The target was a sulfotransferase family protein from Fasciola: MGRTGTVSLKAALETIYEAPCYHSLEIRQNRRVHILAWECLLKQLQADSNMKIPSEQIYSLLEGYHSSTGTLVSAFYRQLMDIYPEAKFILSVRESQSWIESLRATVLPKGGLKFPNEVHDEAFFGNMFLRINTTSFRCNLGANVDLDDDHALVSAFEHRIRTIENTIPADHLLVYRVEHGWKPLCEFLEVPVPNTPFPWLNTREEFIAEWNAVFEEVQ

The starting design was a 65-residue minibinder: SIPEARGRVINLLFRLERRGDRRLDRIIDRAQQRIYYASETMSDEGYEEVLEEVEEELEEELEEQ

Predicted starting complex, target first:
């Protein structure tokens, strides 16, 4: 789930496997061609949480990646269980009050964010990227969750954790807090602990700077 | 149908992107933008026509030497 350290987890997995880890940031940075495919899949998922994905489509999207993380791909965890029956899943979690505070400071401030200017191609991509992220939140937290109601968001966040724990077999699932660093992650994945420090990424200050850069580019 | 036509277009876009040719990047971006705006502004019939037109254009790009 977003704001639970998914960018740190991405960097950690890339260190462990020495290969790229898929995340919605990959779309923004390297794989713009994926934007339409994820939009279409998210619309289908909104309409039917048990929708079926042709495995070839997922193989094409994830080609070249050893792992994936983040709100977008994890919205499809039921489908991914079927497509990758041997996959290990990492459910990144955070204390709920800390989570809602981080969410309000970054991706979902009360009063909203201004939409990018649509005068050129970058405005189009920015709008689609925002739409994918918003729809991913809805697919993970509930189609009708009140985004202005902190208690509803916290309840949905906690409910999602329970649902995933009841759906993914315990031997294929790690419920993980990024503040615990390498040890529980590497034990679950059955890999050696890297010699490098655990990557602590995507602070509120870093996110705000990146967001402002996107707005400046589209204006 | 719209889901089937859209799936064919997405597959063609992935094939074009795999070519690694930066000249195709603009074609890929334009195609996605055109499809997005059609999906937001047109009837289902109009949207499906745009998807079929884009499919034909992308097939032509893949066939060029």

The site was mostly helical. Binder helix 1 lay against the target's V33, H34, L36, A37, S60 and L61, while helix 2 reached across to the target's F124 and M128. The target's R31, R32, E63 and R131 supplied salt bridges. Every structure and outcome here was computed, and nothing was measured.

## Step 1

We began with I35→K + Y37→F. Binder I35 rested on target L36, and Y37 grazed target F124. With these introduced, predicted binding weakened sharply. No reliable complex emerged. Putting a charge against leucine may have been costly, though the two mutations were not separated.

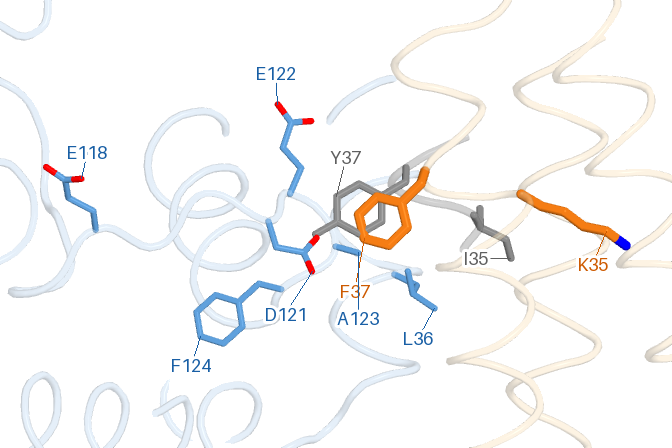
I35→K + Y37→F near target L36 and F124, with old side chains gray, new ones orange and target residues blue. Throughout, dashed lines are the polar contacts of just the one model drawn; the text goes by what most predictions agree on, which may be fewer bonds.

## Step 2

Next, again from the starting design, came F14→I + D29→E. F14 touched the target's V33, H34, A37, S60 and L61, and D29 paired with target R32. The predicted effect was weaker binding. The binder could not be placed with confidence, perhaps because isoleucine cannot cover the surface that a ring does.

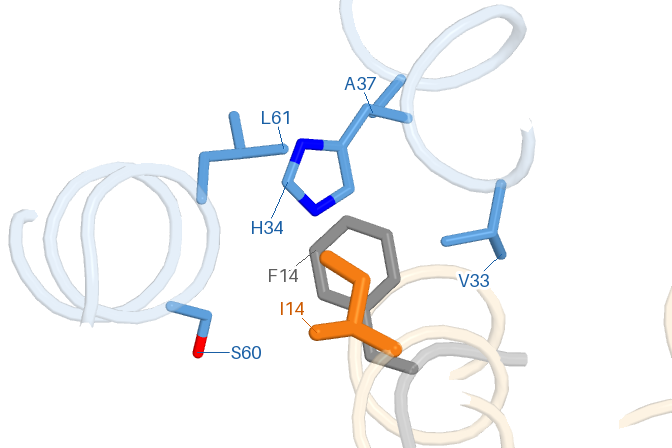
F14→I beside target V33, H34, A37, S60 and L61.

## Step 3

In R6→Q + G7→H, the old arginine only brushed target C40, and the glycine had no lasting contact. Our calculations indicated that the pair favored complex formation. Q6 settled on target C40 and H7 reached target Q57, plausibly extending the grip of helix 1. Both were carried forward.

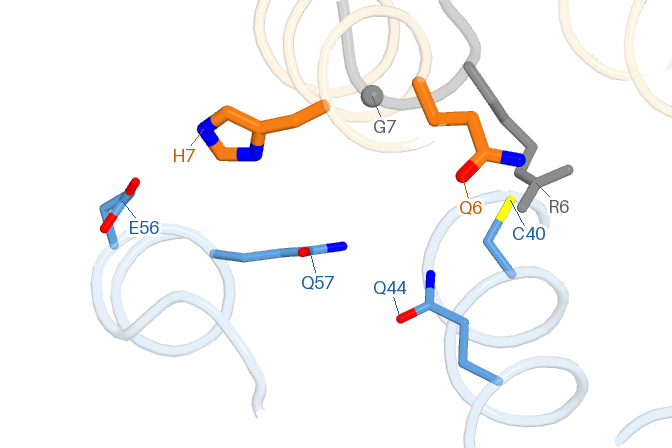
R6→Q + G7→H with target C40, Q44, E56 and Q57.

## Step 4

I28→Y + E40→D replaced an isoleucine lying on target V33 and a glutamate that paired with target K43 but sat near target E39. The predicted binding outlook was strongly negative. With no trustworthy structure, we could only suspect that tyrosine crowded the valine or that aspartate fell short of the lysine.

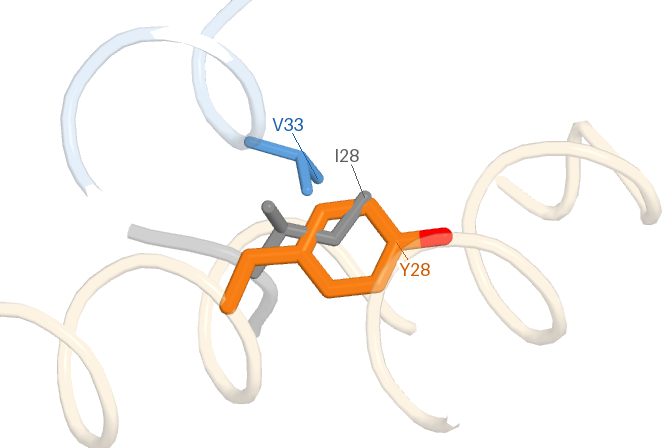
I28→Y next to target V33.

## Step 5

I28→M + R30→P altered that same contact with target V33, along with an arginine that had no stable partner. The pair was predicted to be unfavorable for binding. M28 still touched the valine, P30 found no partner, and binder R22 came near the like charge of target R32, while D25 paired with it. Proline may have disturbed helix 2, since it cannot donate a backbone hydrogen bond.

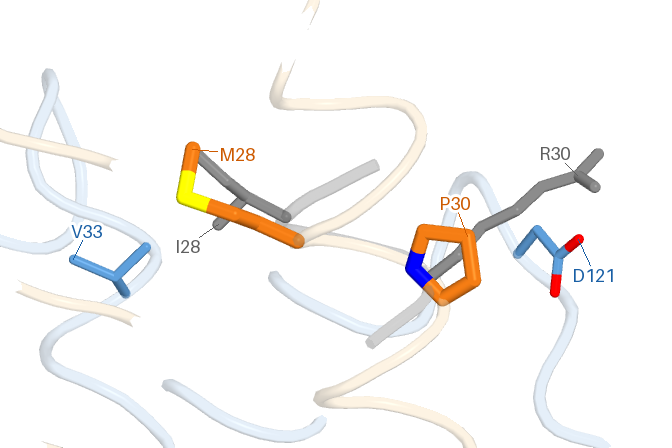
I28→M + R30→P with target V33 and D121.

## Step 6

For F14→T + Y37→Q, the phenylalanine lay on the target's V33, H34, S60 and L61, while the tyrosine made no consistent contact. When these went in, modelled binding weakened greatly. No dependable complex formed. A small, polar threonine probably left the ring's patch uncovered.

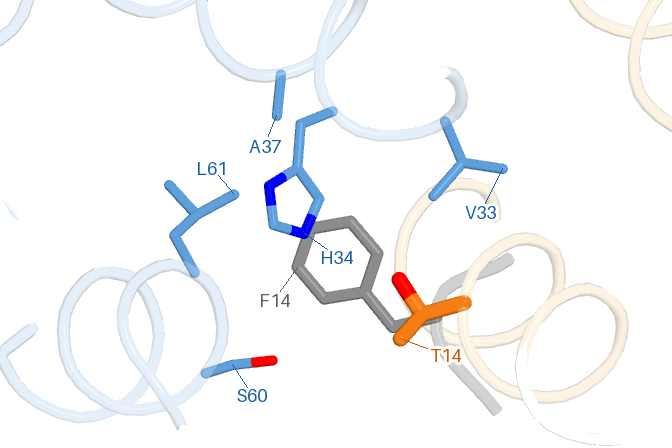
F14→T facing target V33, H34, A37, S60 and L61.

## Step 7

E17→D + D29→E shortened one acid and lengthened another. E17 paired with target R31 and touched target V33, and D29 paired with target R32. The expected effect was that binding became neither stronger nor weaker, and we kept the best design so far. Both salt bridges disappeared, though D17 stayed on the valine. These bridges apparently added little, and the tolerance of D29→E pointed to F14→I as the trouble in step 2.

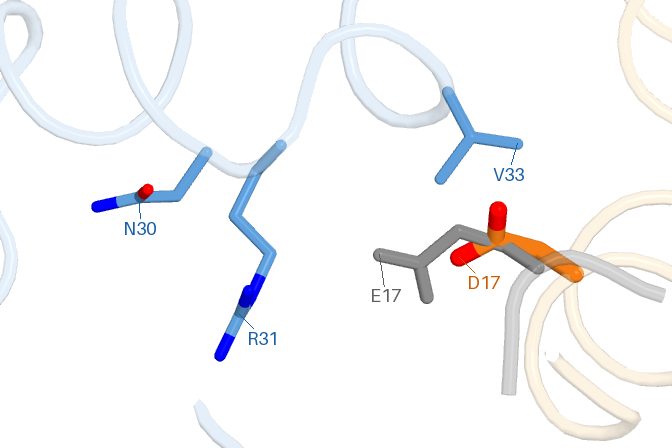
E17→D near target N30, R31 and V33.

## Step 8

Then came Q6→Y + Y36→Q. Q6 touched target C40, while Y36 lay against the target's E39, F124, M128 and R131, hydrogen-bonding to the last. Our calculations indicated that this disfavored complex formation. Y6 gained a hydrogen bond to the backbone of target L36, but H7 left target Q57. Q36 touched the target's L36, F124 and M128 but lost E39 and R131. Either the bulk at 6 or the missing ring at 36 could have been responsible.

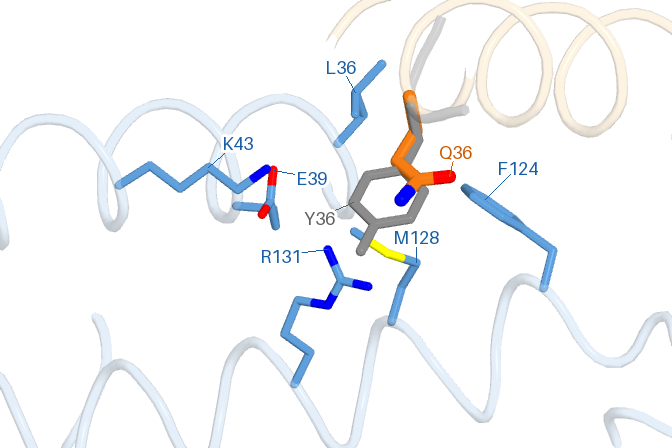
Y36→Q among target L36, E39, K43, F124, M128 and R131.

## Step 9

Q33→M + Y36→H changed a glutamine that touched only target F124, together with the tyrosine we just met. The computed binding outlook was positive. M33 spread over the target's D121, F124 and F125. H36 stayed on the target's F124 and M128 and hydrogen-bonded to its E39. Flexible methionine probably suited the aromatic surface, while histidine offered both a ring and a donor. Both were retained.

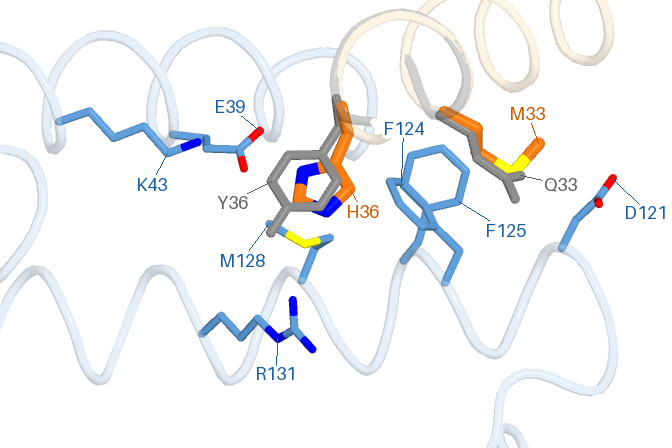
Q33→M + Y36→H with target E39, D121, F124, F125 and M128.

## Step 10

Q32→I came alone. The glutamine hydrogen-bonded to the backbone of target R32 and L36 and touched the target's V33, L36 and F125. The mutation was predicted to be favorable for binding. I32 gave up those hydrogen bonds but nestled among the target's R32, V33, L36, F125 and M128, suggesting that this largely nonpolar spot preferred a hydrophobic side chain. Helix 1 also gained contacts with the target's V33, Q44 and P54, although E17 lost its salt bridge. We kept I32.

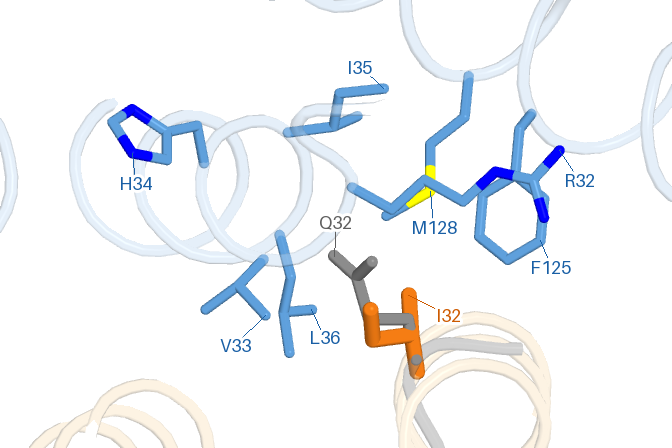
Q32→I amid target R32, V33, L36, F125 and M128.

## Step 11

In P3→L + I10→L, the proline touched target Q44 and the isoleucine touched target A37 and C40. With these in place, predicted binding stayed about the same, and neither was adopted. L3 kept the same partner, and L10 traded target C40 for target L36. It looked like an even exchange of nonpolar contacts.

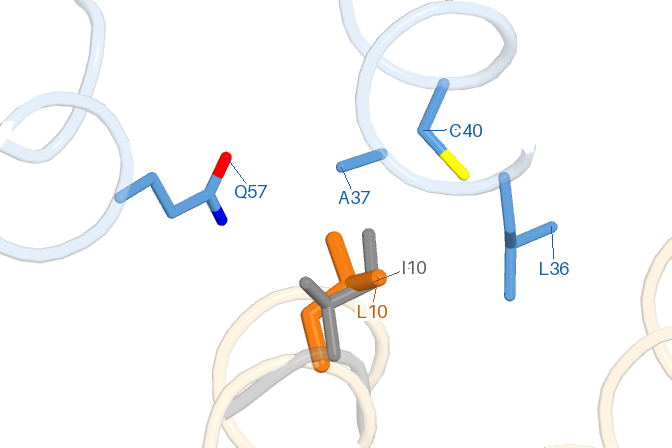
I10→L beside target L36, A37, C40 and Q57.

## Step 12

Q6→R + E17→D replaced a glutamine that touched target C40 and hydrogen-bonded to target Q44, plus a glutamate resting on target V33. The predicted effect was weaker binding. R6 and D17 kept their packing, but the bond to target Q44 vanished, as did the one from H7 to target Q57. Since E17→D had been tolerated in step 7, arginine was the likelier cause.

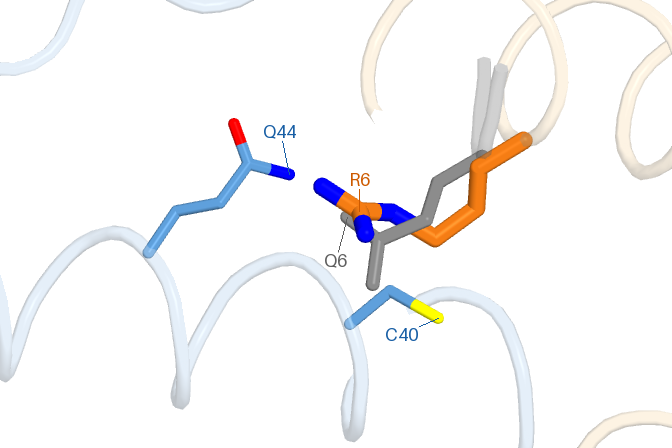
Q6→R with target C40 and Q44.

## Step 13

I10→L + N11→M involved the isoleucine on target A37 and C40 and an asparagine with no persistent contact. Our calculations indicated that the pair favored complex formation. L10 again met target L36 and A37, M11 lay along target E56 and Q57, and E17 regained target R31. Given step 11, methionine probably supplied the gain by covering those polar residues' carbon stems. Both joined the best design so far.

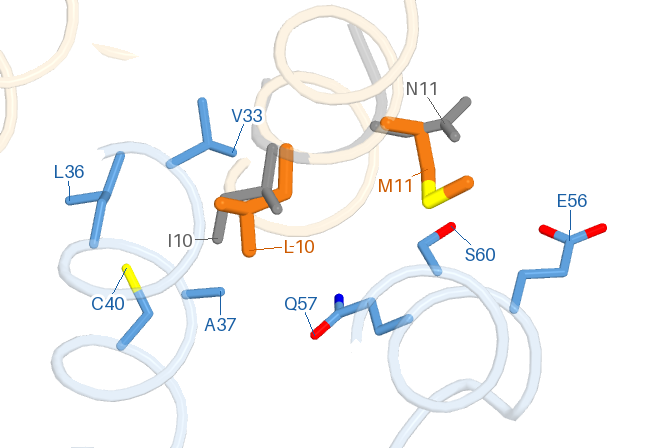
I10→L + N11→M with target L36, A37, C40, E56 and Q57.

## Step 14

Before F14→P + M33→Q, the phenylalanine covered the target's V33, S60 and L61, and the methionine its D121, F124 and F125. The modelled binding outlook was negative. Q33 kept both aromatic partners and hydrogen-bonded to target D121, but P14 hardly reached the target, and P3 and Q6 lost their contacts. Proline likely both removed the ring's packing and distorted helix 1.

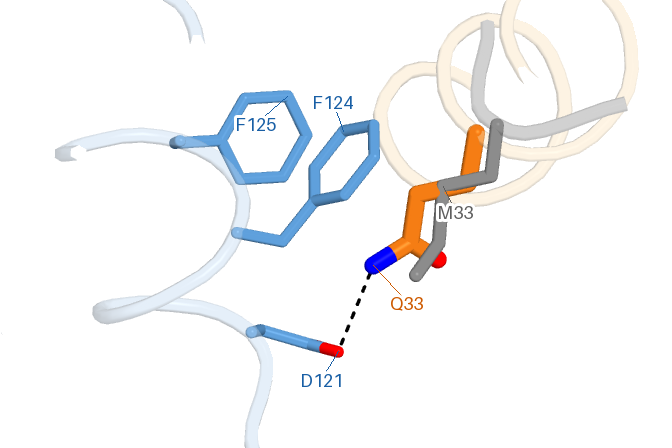
M33→Q against target D121, F124 and F125.

## Step 15

M11→Y changed only the residue lying along target E56 and Q57. It was predicted to be unfavorable for binding. Y11 held no stable contact, and H7 lost its hydrogen bond to target Q57. A rigid ring apparently could not follow the surface as methionine had.

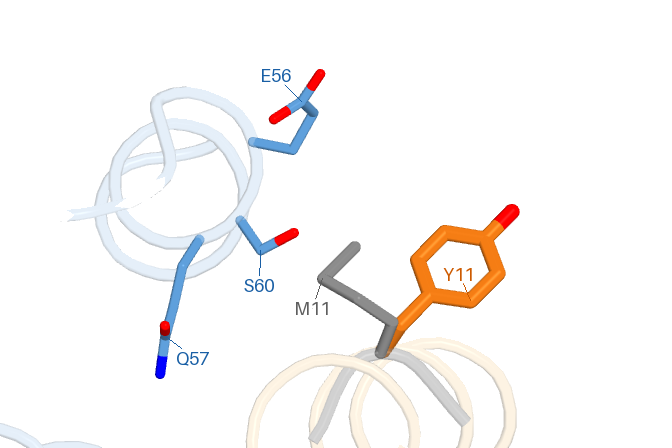
M11→Y near target E56, Q57 and S60.

## Step 16

In R18→G + E40→V, the arginine hydrogen-bonded to target S60 and paired with target E63. The glutamate bridged target K43 and R131, close to target E39. With these introduced, computed binding stayed about the same, and we did not take them up. G18 lost its contacts and V40 only skimmed target K43. These bridges were perhaps too exposed to matter much, and relieving repulsion from target E39 may have offset their loss.

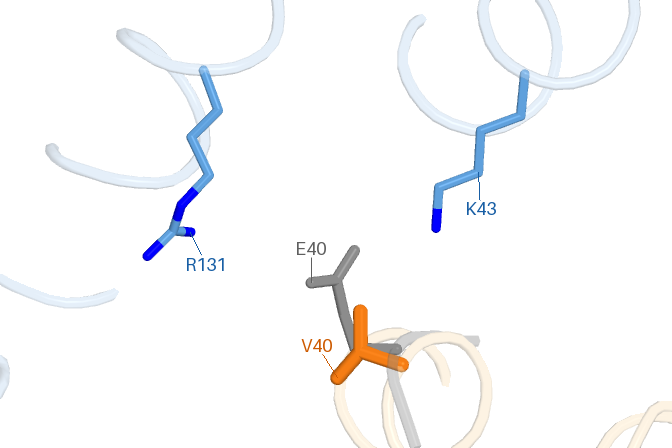
E40→V with target K43 and R131.

## What the target wanted

The best design overall came from step 13: SIPEAQHRVLMLLFRLERRGDRRLDRIIDRAIMRIHYASETMSDEGYEEVLEEVEEELEEELEEQ

It carried R6→Q + G7→H + I10→L + N11→M + Q32→I + Q33→M + Y36→H, and was predicted to bind far better than the start, with a confidently modelled interface.

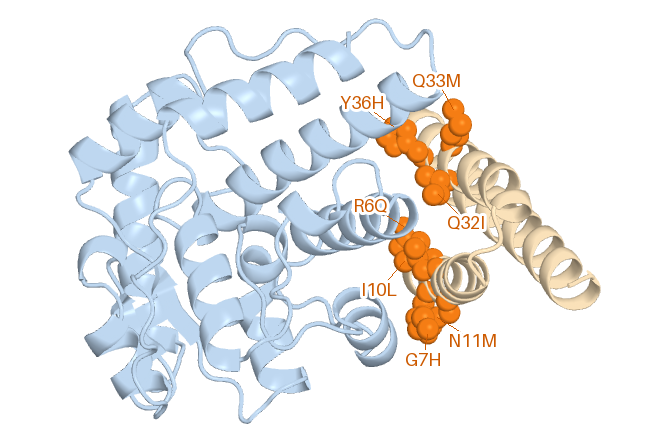
The final complex, with the target pale blue, the binder pale orange and side chains that differ from the start as orange spheres.

The predictions favored a hydrophobic center: binder F14 over the target's V33, S60 and L61, leucine or isoleucine at 10 on target A37, and I32 and I35 around target L36. Binder M33 and H36 covered the target's aromatic and methionine patch at F124, F125 and M128, with H36 also bonding to target E39. Along helix 1, they favored Q6 and H7 as hydrogen-bond partners for the target's Q44 and Q57, with flexible M11 alongside. Outer salt bridges seemed more negotiable.

The calculations argued against tyrosine at binder position 11. Less directly, since these came paired with other mutations, they argued against losing the ring at 14 or 36, arginine or tyrosine at 6, replacing I28, a charge at 35, and proline in the middle of either helix.